Reading a minibinder interface on a molybdenum carrier

The target is a molybdenum carrier from Pseudomonadota, possibly one domain of it: MIVSELRKVVSGGQTGVDRAALDTALERGIACDGWCPQGRLAEDGPLPPRYPLTELPGGGSRRTRANVADSDATLIVYFEELRGGTLETLRDCLTLDKPFKLIDAALVPAARAAEAVARFLGRHRIEVLNVAGPRASQWCGGYAYARELLIRLLAGQRTP

The starting design is a 64-residue minibinder: MKKKLTKKDRKKVKKEFDRLYPKLFYLMMINNSEFKSPEEVRKQFLKIAKVLRKSLIKDAKKKQ

In silico complex, binder last:
Amino acid sequence: MIVSELRKVVSGGQTGVDRAALDTALERGIACDGWCPQGRLAEDGPLPPRYPLTELPGGGSRRTRANVADSDATLIVYFEELRGGTLETLRDCLTLDKPFKLIDAALVPAARAAEAVARFLGRHRIEVLNVAGPRASQWCGGYAYARELLIRLLAGQRTP
Amino acid sequence: MKKKLTKKDRKKVKKEFDRLYPKLFYLMMINNSEFKSPEEVRKQFLKIAKVLRKSLIKDAKKKQ
Repeated sequence: MIVSELRKVVSGGQTGVDRAALDTALERGIACDGWCPQGRLAEDGPLPPRYPLTELPGGGSRRTRANVADSDATLIVYFEELRGGTLETLRDCLTLDKPFKLIDAALVPAARAAEAVARFLGRHRIEVLNVAGPRASQWCGGYAYARELLIRLLAGQRTP
Repeated sequence: MKKKLTKKDRKKVKKEFDRLYPKLFYLMMINNSEFKSPEEVRKQFLKIAKVLRKSLIKDAKKKQ
């Protein structure tokens, strides 16, 4: 049986796009998890216990790869330039043969991105979605953008 | 004593890039075409392919 509806969101728990994914999943009652650093550290300090993340020792590349590997597909949001951990995520998707949806937030409004992501999820029959993008220090608008995208996606609403 | 890539390492980077390049092209064309003209998607693809290559070079230098 193929389930077209999203069952789980995966994220590393970093500020920005990562955090928005976890917050939205928790608010909507969608399961979420992911690999975070030993000590549960993010750019803004220790992650609160409410985020159901599992610590993974080693470098950030290992955690990024694990989050991709544990998911059916990855949503990659970036703003203008693909760089840093977000670029590493793309590389992991390519090397692990995992589907990805790439969104340039500078060009695509969040509402339209939500529609495109919904089609992507249905096309690949995605149940577990990893979400990656810039941290707040790289793009201050990332949290708000990813929140709007994911709220619309998880509500099942689509904007023409 | 230089930190430049060896001939062997450059060859390995090229091999890995050549393996990933068509995967990137295929997935971007099928997943992004709905937003942009085919020419705009190609332009975005080439930009991302360039940063992908730089990332592989950077990783190879780190191993040295």

The site combines helical target residues, including Leu87, Arg91, Leu94, Arg119, Phe120 and His124, with a strand carrying Phe100, Lys101 and Leu102. The binder meets it with two helices and their connecting loop.

All structures and mutation effects here are inferred by computation, with nothing measured. Each mutant changes one binder residue in the baseline, the best design so far.

What's the call on lysine 23 to isoleucine: keep, cut or indifferent?

Result: Cut; predicted binding worsens. Lys23, in the first helix, forms a salt bridge with the target's Asp97 and a hydrogen bond to its Leu94 backbone. Isoleucine still rests against Leu94 but can make neither bond, which probably explains the decline.

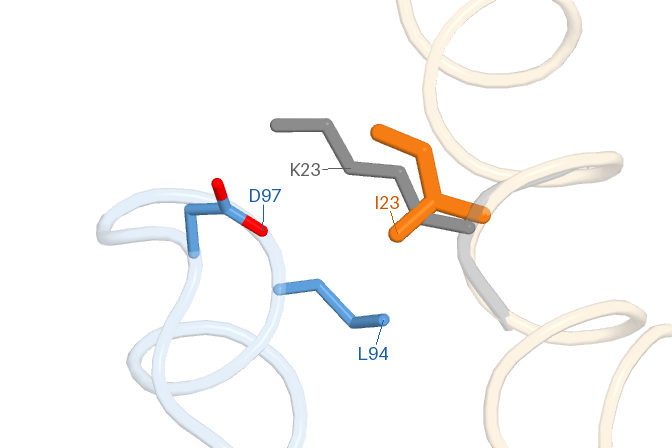
Lysine 23 to isoleucine near Leu94 and Asp97, with the old side chain gray, the new one orange and target residues blue. These views use one predicted model apiece and draw its polar contacts as dashes; the description keeps to bonds found in a majority of the models.

Which bin suits methionine 28 to leucine: stronger binder, weaker binder or no change?

Result: No real change is predicted. This first-helix position trades the target's Leu102 for Phe100, and one hydrophobic contact seems about as useful as the other. Methionine stays.

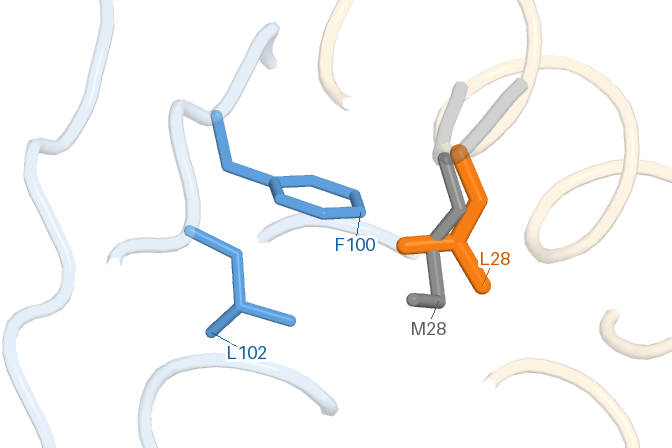
Methionine 28 to leucine, with target Phe100 and Leu102.

Would dropping leucine 52 to glutamine from the panel mean missing a better binder?

Result: No, drop it; predicted binding falls sharply. Leu52, in the second helix, lies against the target's Arg91. A polar amide may be a poor partner for that arginine's hydrocarbon stem, but the mutant cannot be placed reliably on the target, so its contacts are unknown.

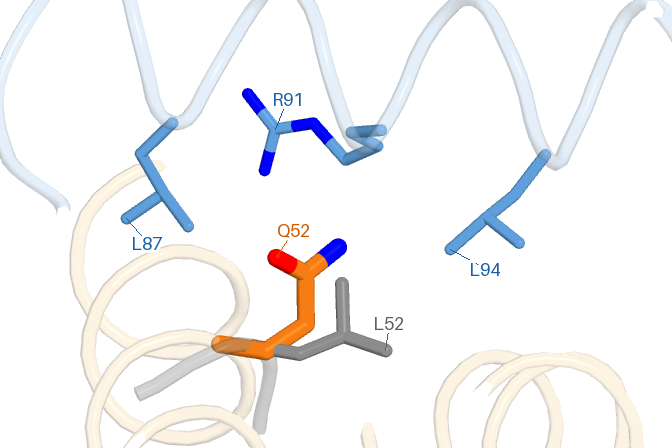
Leucine 52 to glutamine, with target Leu87, Arg91 and Leu94.

Does valine 51 to isoleucine bind at least as well as the baseline?

Result: Yes, it roughly matches it in the prediction. Both side chains reach from the second helix to the target's Leu87, and the extra carbon finds no new partner. Valine stays.

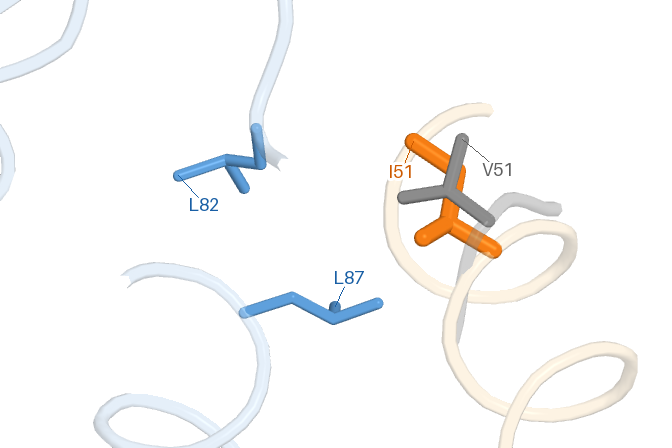
Valine 51 to isoleucine, with target Leu82 and Leu87.

Keep, cut or indifferent on asparagine 31 to phenylalanine?

Result: Keep; predicted binding improves greatly, and this becomes the baseline. Asn31, in the first helix, hydrogen-bonds with the target's strand at Phe100 and Lys101 and touches Phe120. Phenylalanine gives up those bonds and nestles against Pro99, Phe120 and His124. That cluster of rings likely suits a large nonpolar face better than a small amide. Nearby, the binder's Leu27 gains contact with the target's Leu94.

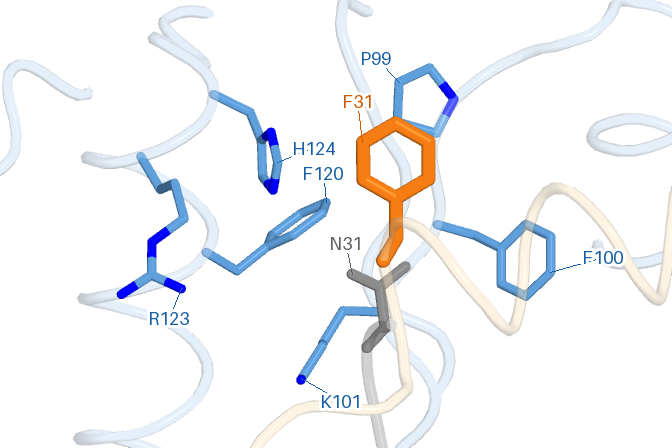
Asparagine 31 to phenylalanine, with target Pro99, Phe100, Lys101, Phe120 and His124.

With Phe31 in the binder, is valine 51 to isoleucine stronger, weaker or unchanged?

Result: A weaker binder is predicted. Position 51 still touches the target's Leu87, and the binder's Phe31 even gains a backbone hydrogen bond to the target's Lys101. The contacts don't explain the loss.

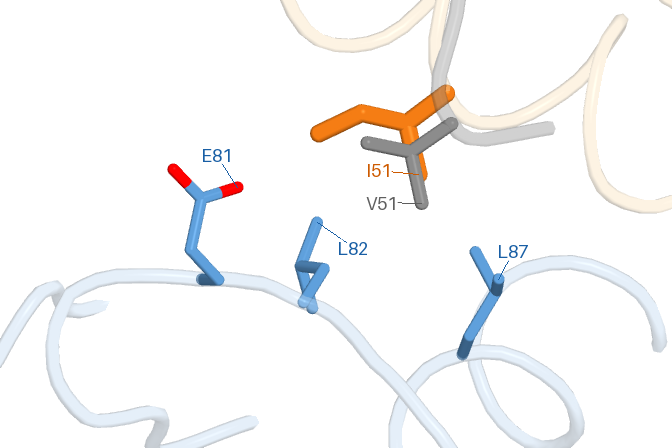
Valine 51 to isoleucine, with target Glu81, Leu82 and Leu87.

Would skipping glutamate 34 to lysine mean missing a better binder?

Result: No, it is expected to bind about the same. Glu34, in the loop, forms a salt bridge with the target's Arg119. Lysine instead lies against the target's Arg123, bringing positive charges together. The reversal costs surprisingly little, suggesting that the bridge is dispensable, but glutamate stays.

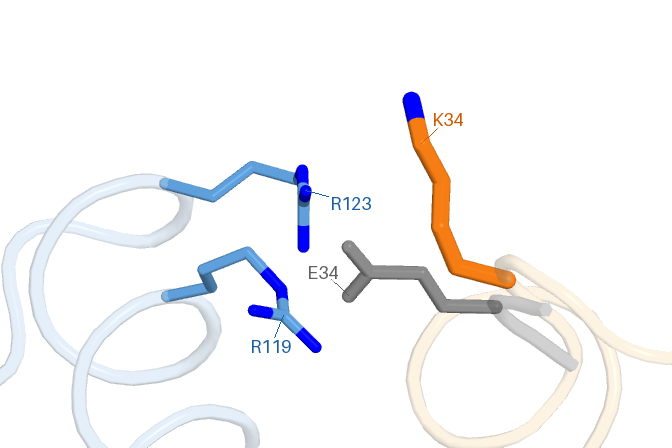
Glutamate 34 to lysine, with target Arg119 and Arg123.

Does leucine 24 to isoleucine clear the bar set by the baseline?

Result: No, the prediction falls far short. Both isomers touch the target's Leu94 from the first helix, although the binder's Met28 loses contact with the target's Phe100. Isoleucine branches closer to the backbone and may disturb the helix or its fit, but the contacts alone hardly account for so large a drop.

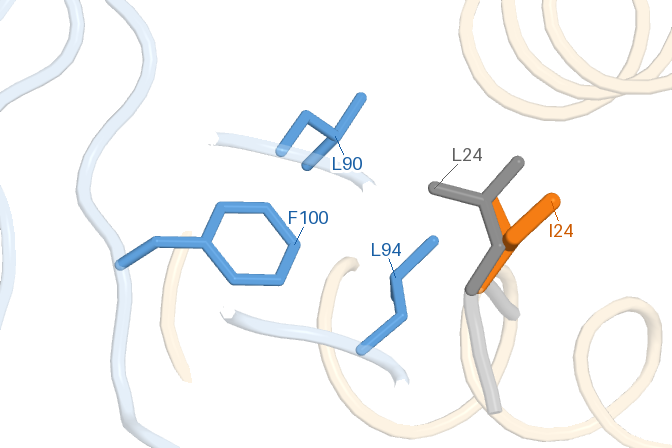
Leucine 24 to isoleucine, with target Leu90, Leu94 and Phe100.

What's the verdict on phenylalanine 31 to arginine: keep, cut or indifferent?

Result: Cut; predicted binding worsens greatly. Arginine touches and hydrogen-bonds to the target's His124 but abandons Pro99 and Phe120. The binder's neighboring Asn32 also loses its hydrogen bond to the target's Leu102 backbone. A charged tip seems a poor replacement for the nonpolar ring.

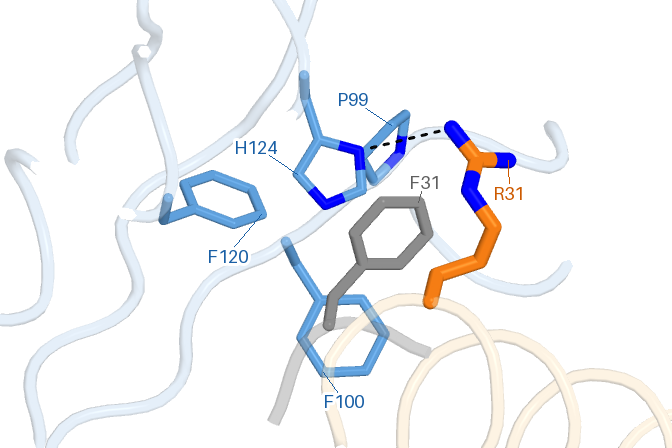
Phenylalanine 31 to arginine, with target Pro99, Phe120 and His124.

Where does leucine 27 to methionine land: stronger, weaker or no change?

Result: A stronger binder is predicted, and it becomes the baseline. Leu27, in the first helix, touches the target's Leu94 and Phe100. Methionine keeps Phe100 and exchanges Leu94 for Asp97 and Lys98 in the target loop. Its longer, flexible chain plausibly follows that surface better. The binder's Phe31 also gains a backbone hydrogen bond to the target's Lys101, though that bond appears in weaker mutants too.

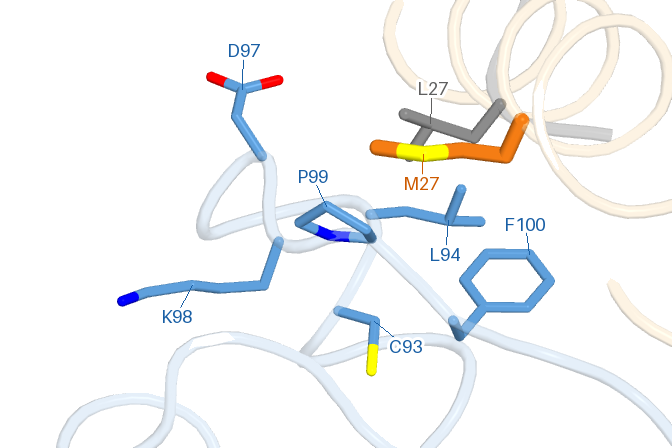
Leucine 27 to methionine, with target Leu94, Asp97, Lys98 and Phe100.

Would leaving out serine 55 to asparagine cost us a better binder?

Result: No, modelled binding is about the same. Either small polar residue, in the second helix, touches the target's Leu87 and hydrogen-bonds to Arg91. They appear to do the same job, and serine stays.

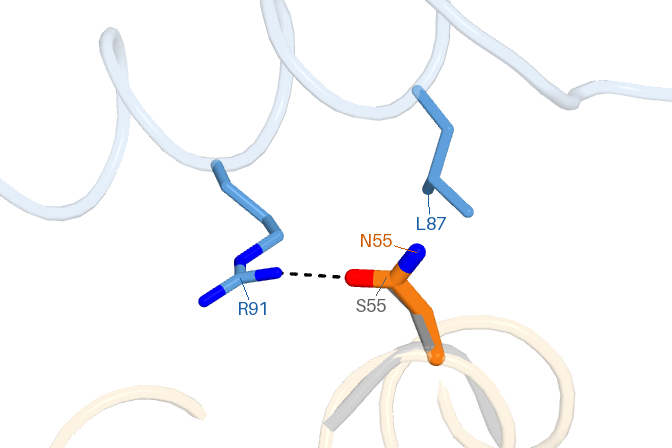
Serine 55 to asparagine, with target Leu87 and Arg91.

Is phenylalanine 31 to histidine at least as good as the baseline?

Result: No, predicted binding is far weaker. Histidine keeps the backbone bond to the target's Lys101 and adds a hydrogen bond to His124, but loses Pro99 and Phe120. The binder's Met27 also slips off the target loop. Aromaticity alone seems insufficient: asparagine, arginine and histidine are all polar, and all fare much worse than phenylalanine.

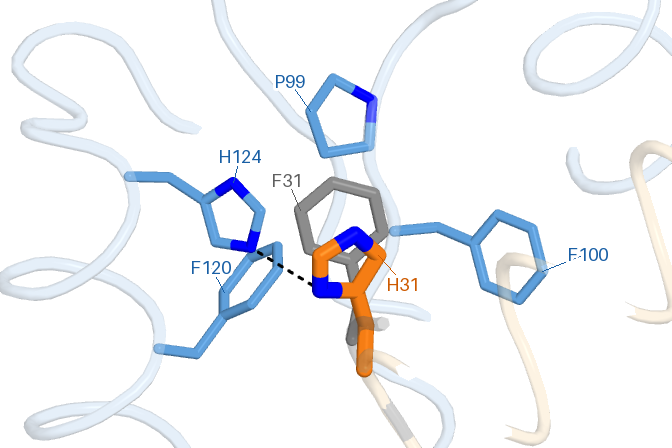
Phenylalanine 31 to histidine, with target Pro99, Phe120 and His124.

Is lysine 23 to tyrosine a keep, a cut or a matter of indifference?

Result: Cut; computed binding drops steeply. Tyrosine spreads over the target's Leu94, Asp97 and Lys98 and hydrogen-bonds to the Lys98 backbone, while the binder's Met27 loses Asp97 and Lys98. Like isoleucine, it sacrifices the salt bridge and the bond to the Leu94 backbone, and its bulk may also crowd out the methionine.

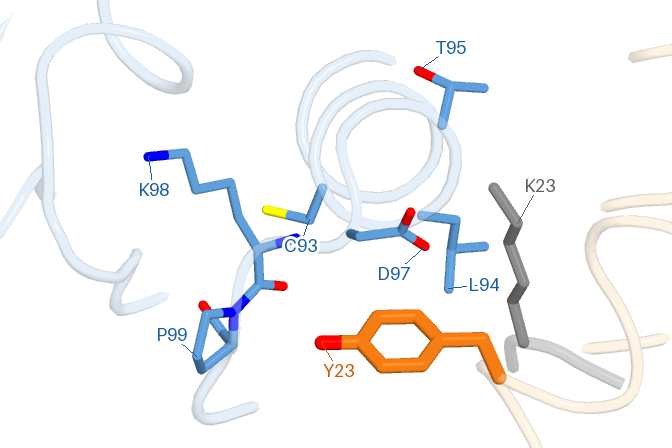
Lysine 23 to tyrosine, with target Leu94, Asp97 and Lys98.

Does glutamate 34 to arginine sort as stronger, weaker or no change?

Result: A weaker binder is predicted. Arginine leaves the target's Arg119 and settles beside the like-charged Arg123. Lysine did the same without penalty, so charge cannot be the whole story. The larger head group may matter, as may the loss of the backbone bond between binder Phe31 and target Lys101.

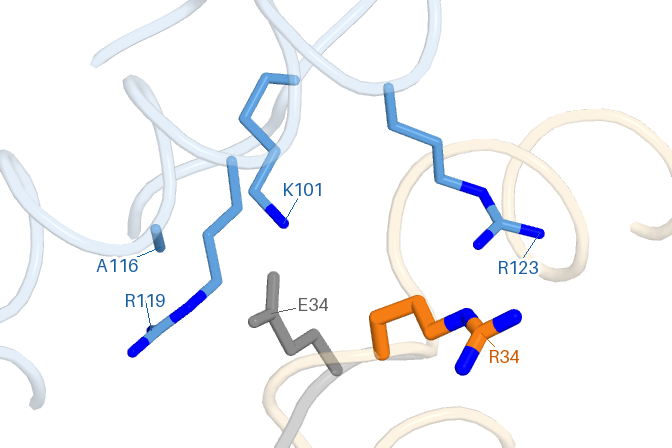
Glutamate 34 to arginine, with target Arg119 and Arg123.

With Met27 also in the binder, would passing over valine 51 to isoleucine mean missing an improvement?

Result: No, predicted binding is about level. The contact with the target's Leu87 persists, though the binder's Ser55 loses its own contact with that leucine. Isoleucine shows no advantage on any of these baselines, so valine stays.

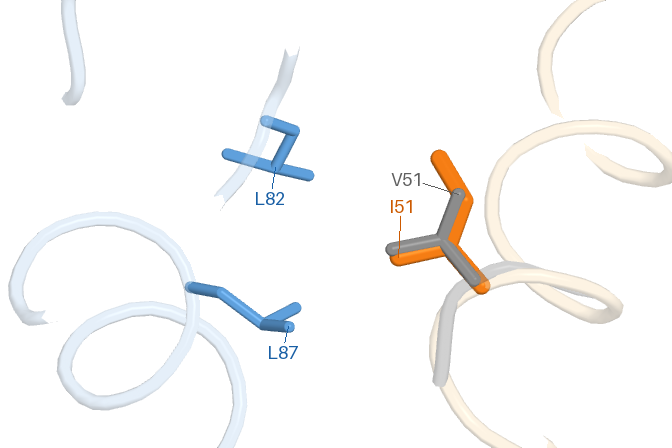
Valine 51 to isoleucine, with target Leu82 and Leu87.

Does isoleucine 48 to phenylalanine match or beat the baseline?

Result: No, it is predicted to fall short. Ile48, in the second helix, touches the target's Leu102, and the ring extends this to Tyr78 and Leu82. However, binder Met27 loses target Asp97 and Lys98, and binder Phe31 loses target Pro99. The added bulk may shift the binder away from more valuable contacts.

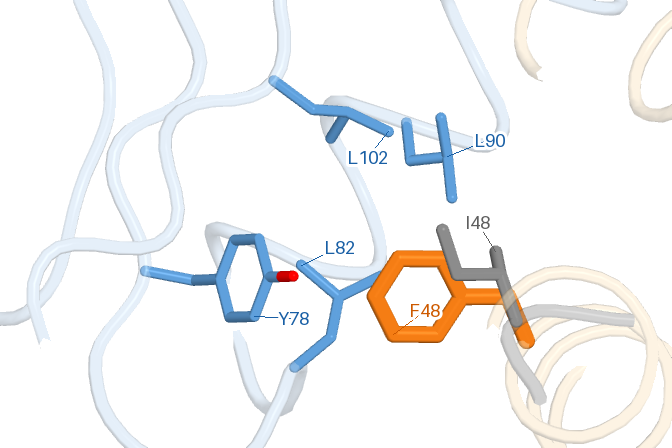
Isoleucine 48 to phenylalanine, with target Tyr78, Leu82 and Leu102.

What's the call on glutamate 34 to valine: keep, cut or indifferent?

Result: Cut; predicted binding worsens. Valine exchanges the target's Arg119 for contact with Val108 and a backbone hydrogen bond to Arg112. The pose shifts, again separating binder Met27 from target Asp97 and Lys98, and binder Phe31 from target Pro99. Since lysine was tolerated, this rearrangement is a likelier cause than the missing salt bridge alone.

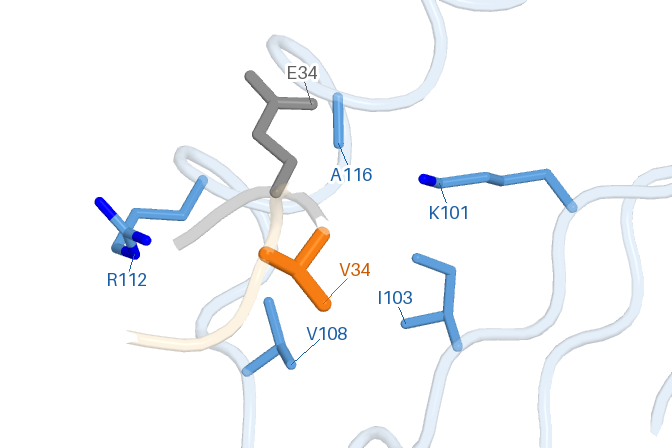
Glutamate 34 to valine, with target Val108 and Arg112 and the old binder overlaid on the new pose.

Which bin takes lysine 47 to glutamine: stronger, weaker or no change?

Result: Essentially no change is predicted. Lys47, in the second helix, only grazes the target's Glu80, and glutamine finds no lasting partner. The position seems peripheral, and lysine stays.

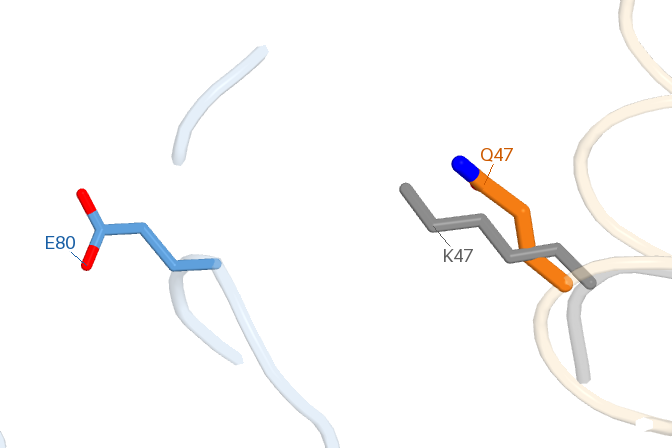
Lysine 47 to glutamine, with target Glu80.

The best design overall carries asparagine 31 to phenylalanine and leucine 27 to methionine. It has a confidently modelled interface and is predicted to bind far better than the starting design.

Its sequence is: MKKKLTKKDRKKVKKEFDRLYPKLFYMMMIFNSEFKSPEEVRKQFLKIAKVLRKSLIKDAKKKQ

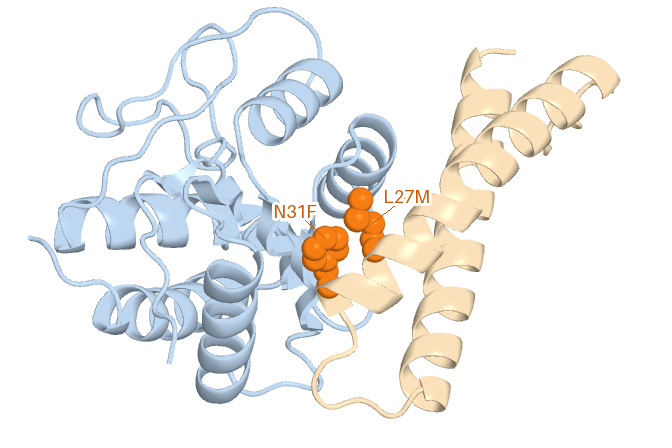
The final complex, with the target pale blue, the binder pale orange and the side chains that differ from the start as orange spheres.

For this target, the predictions favor a large nonpolar ring at binder position 31, against the target's Pro99, Phe120 and His124. They also favor a flexible methionine at 27, reaching the target's Asp97, Lys98 and Phe100, and lysine at 23, pairing with its Asp97. Leucine is preferred at 24 and 52, against the target's Leu94 and Arg91 respectively.

There is more freedom elsewhere on the binder: methionine or leucine at 28, serine or asparagine at 55, glutamate or lysine at 34, and lysine or glutamine at 47. The predictions argue against polar residues at 31, glutamine at 52, isoleucine at 24, uncharged replacements at 23, and arginine or valine at 34. Extra bulk brings no predicted gain at 51 and a loss at 48, where new contacts come at the expense of those at 27 and 31.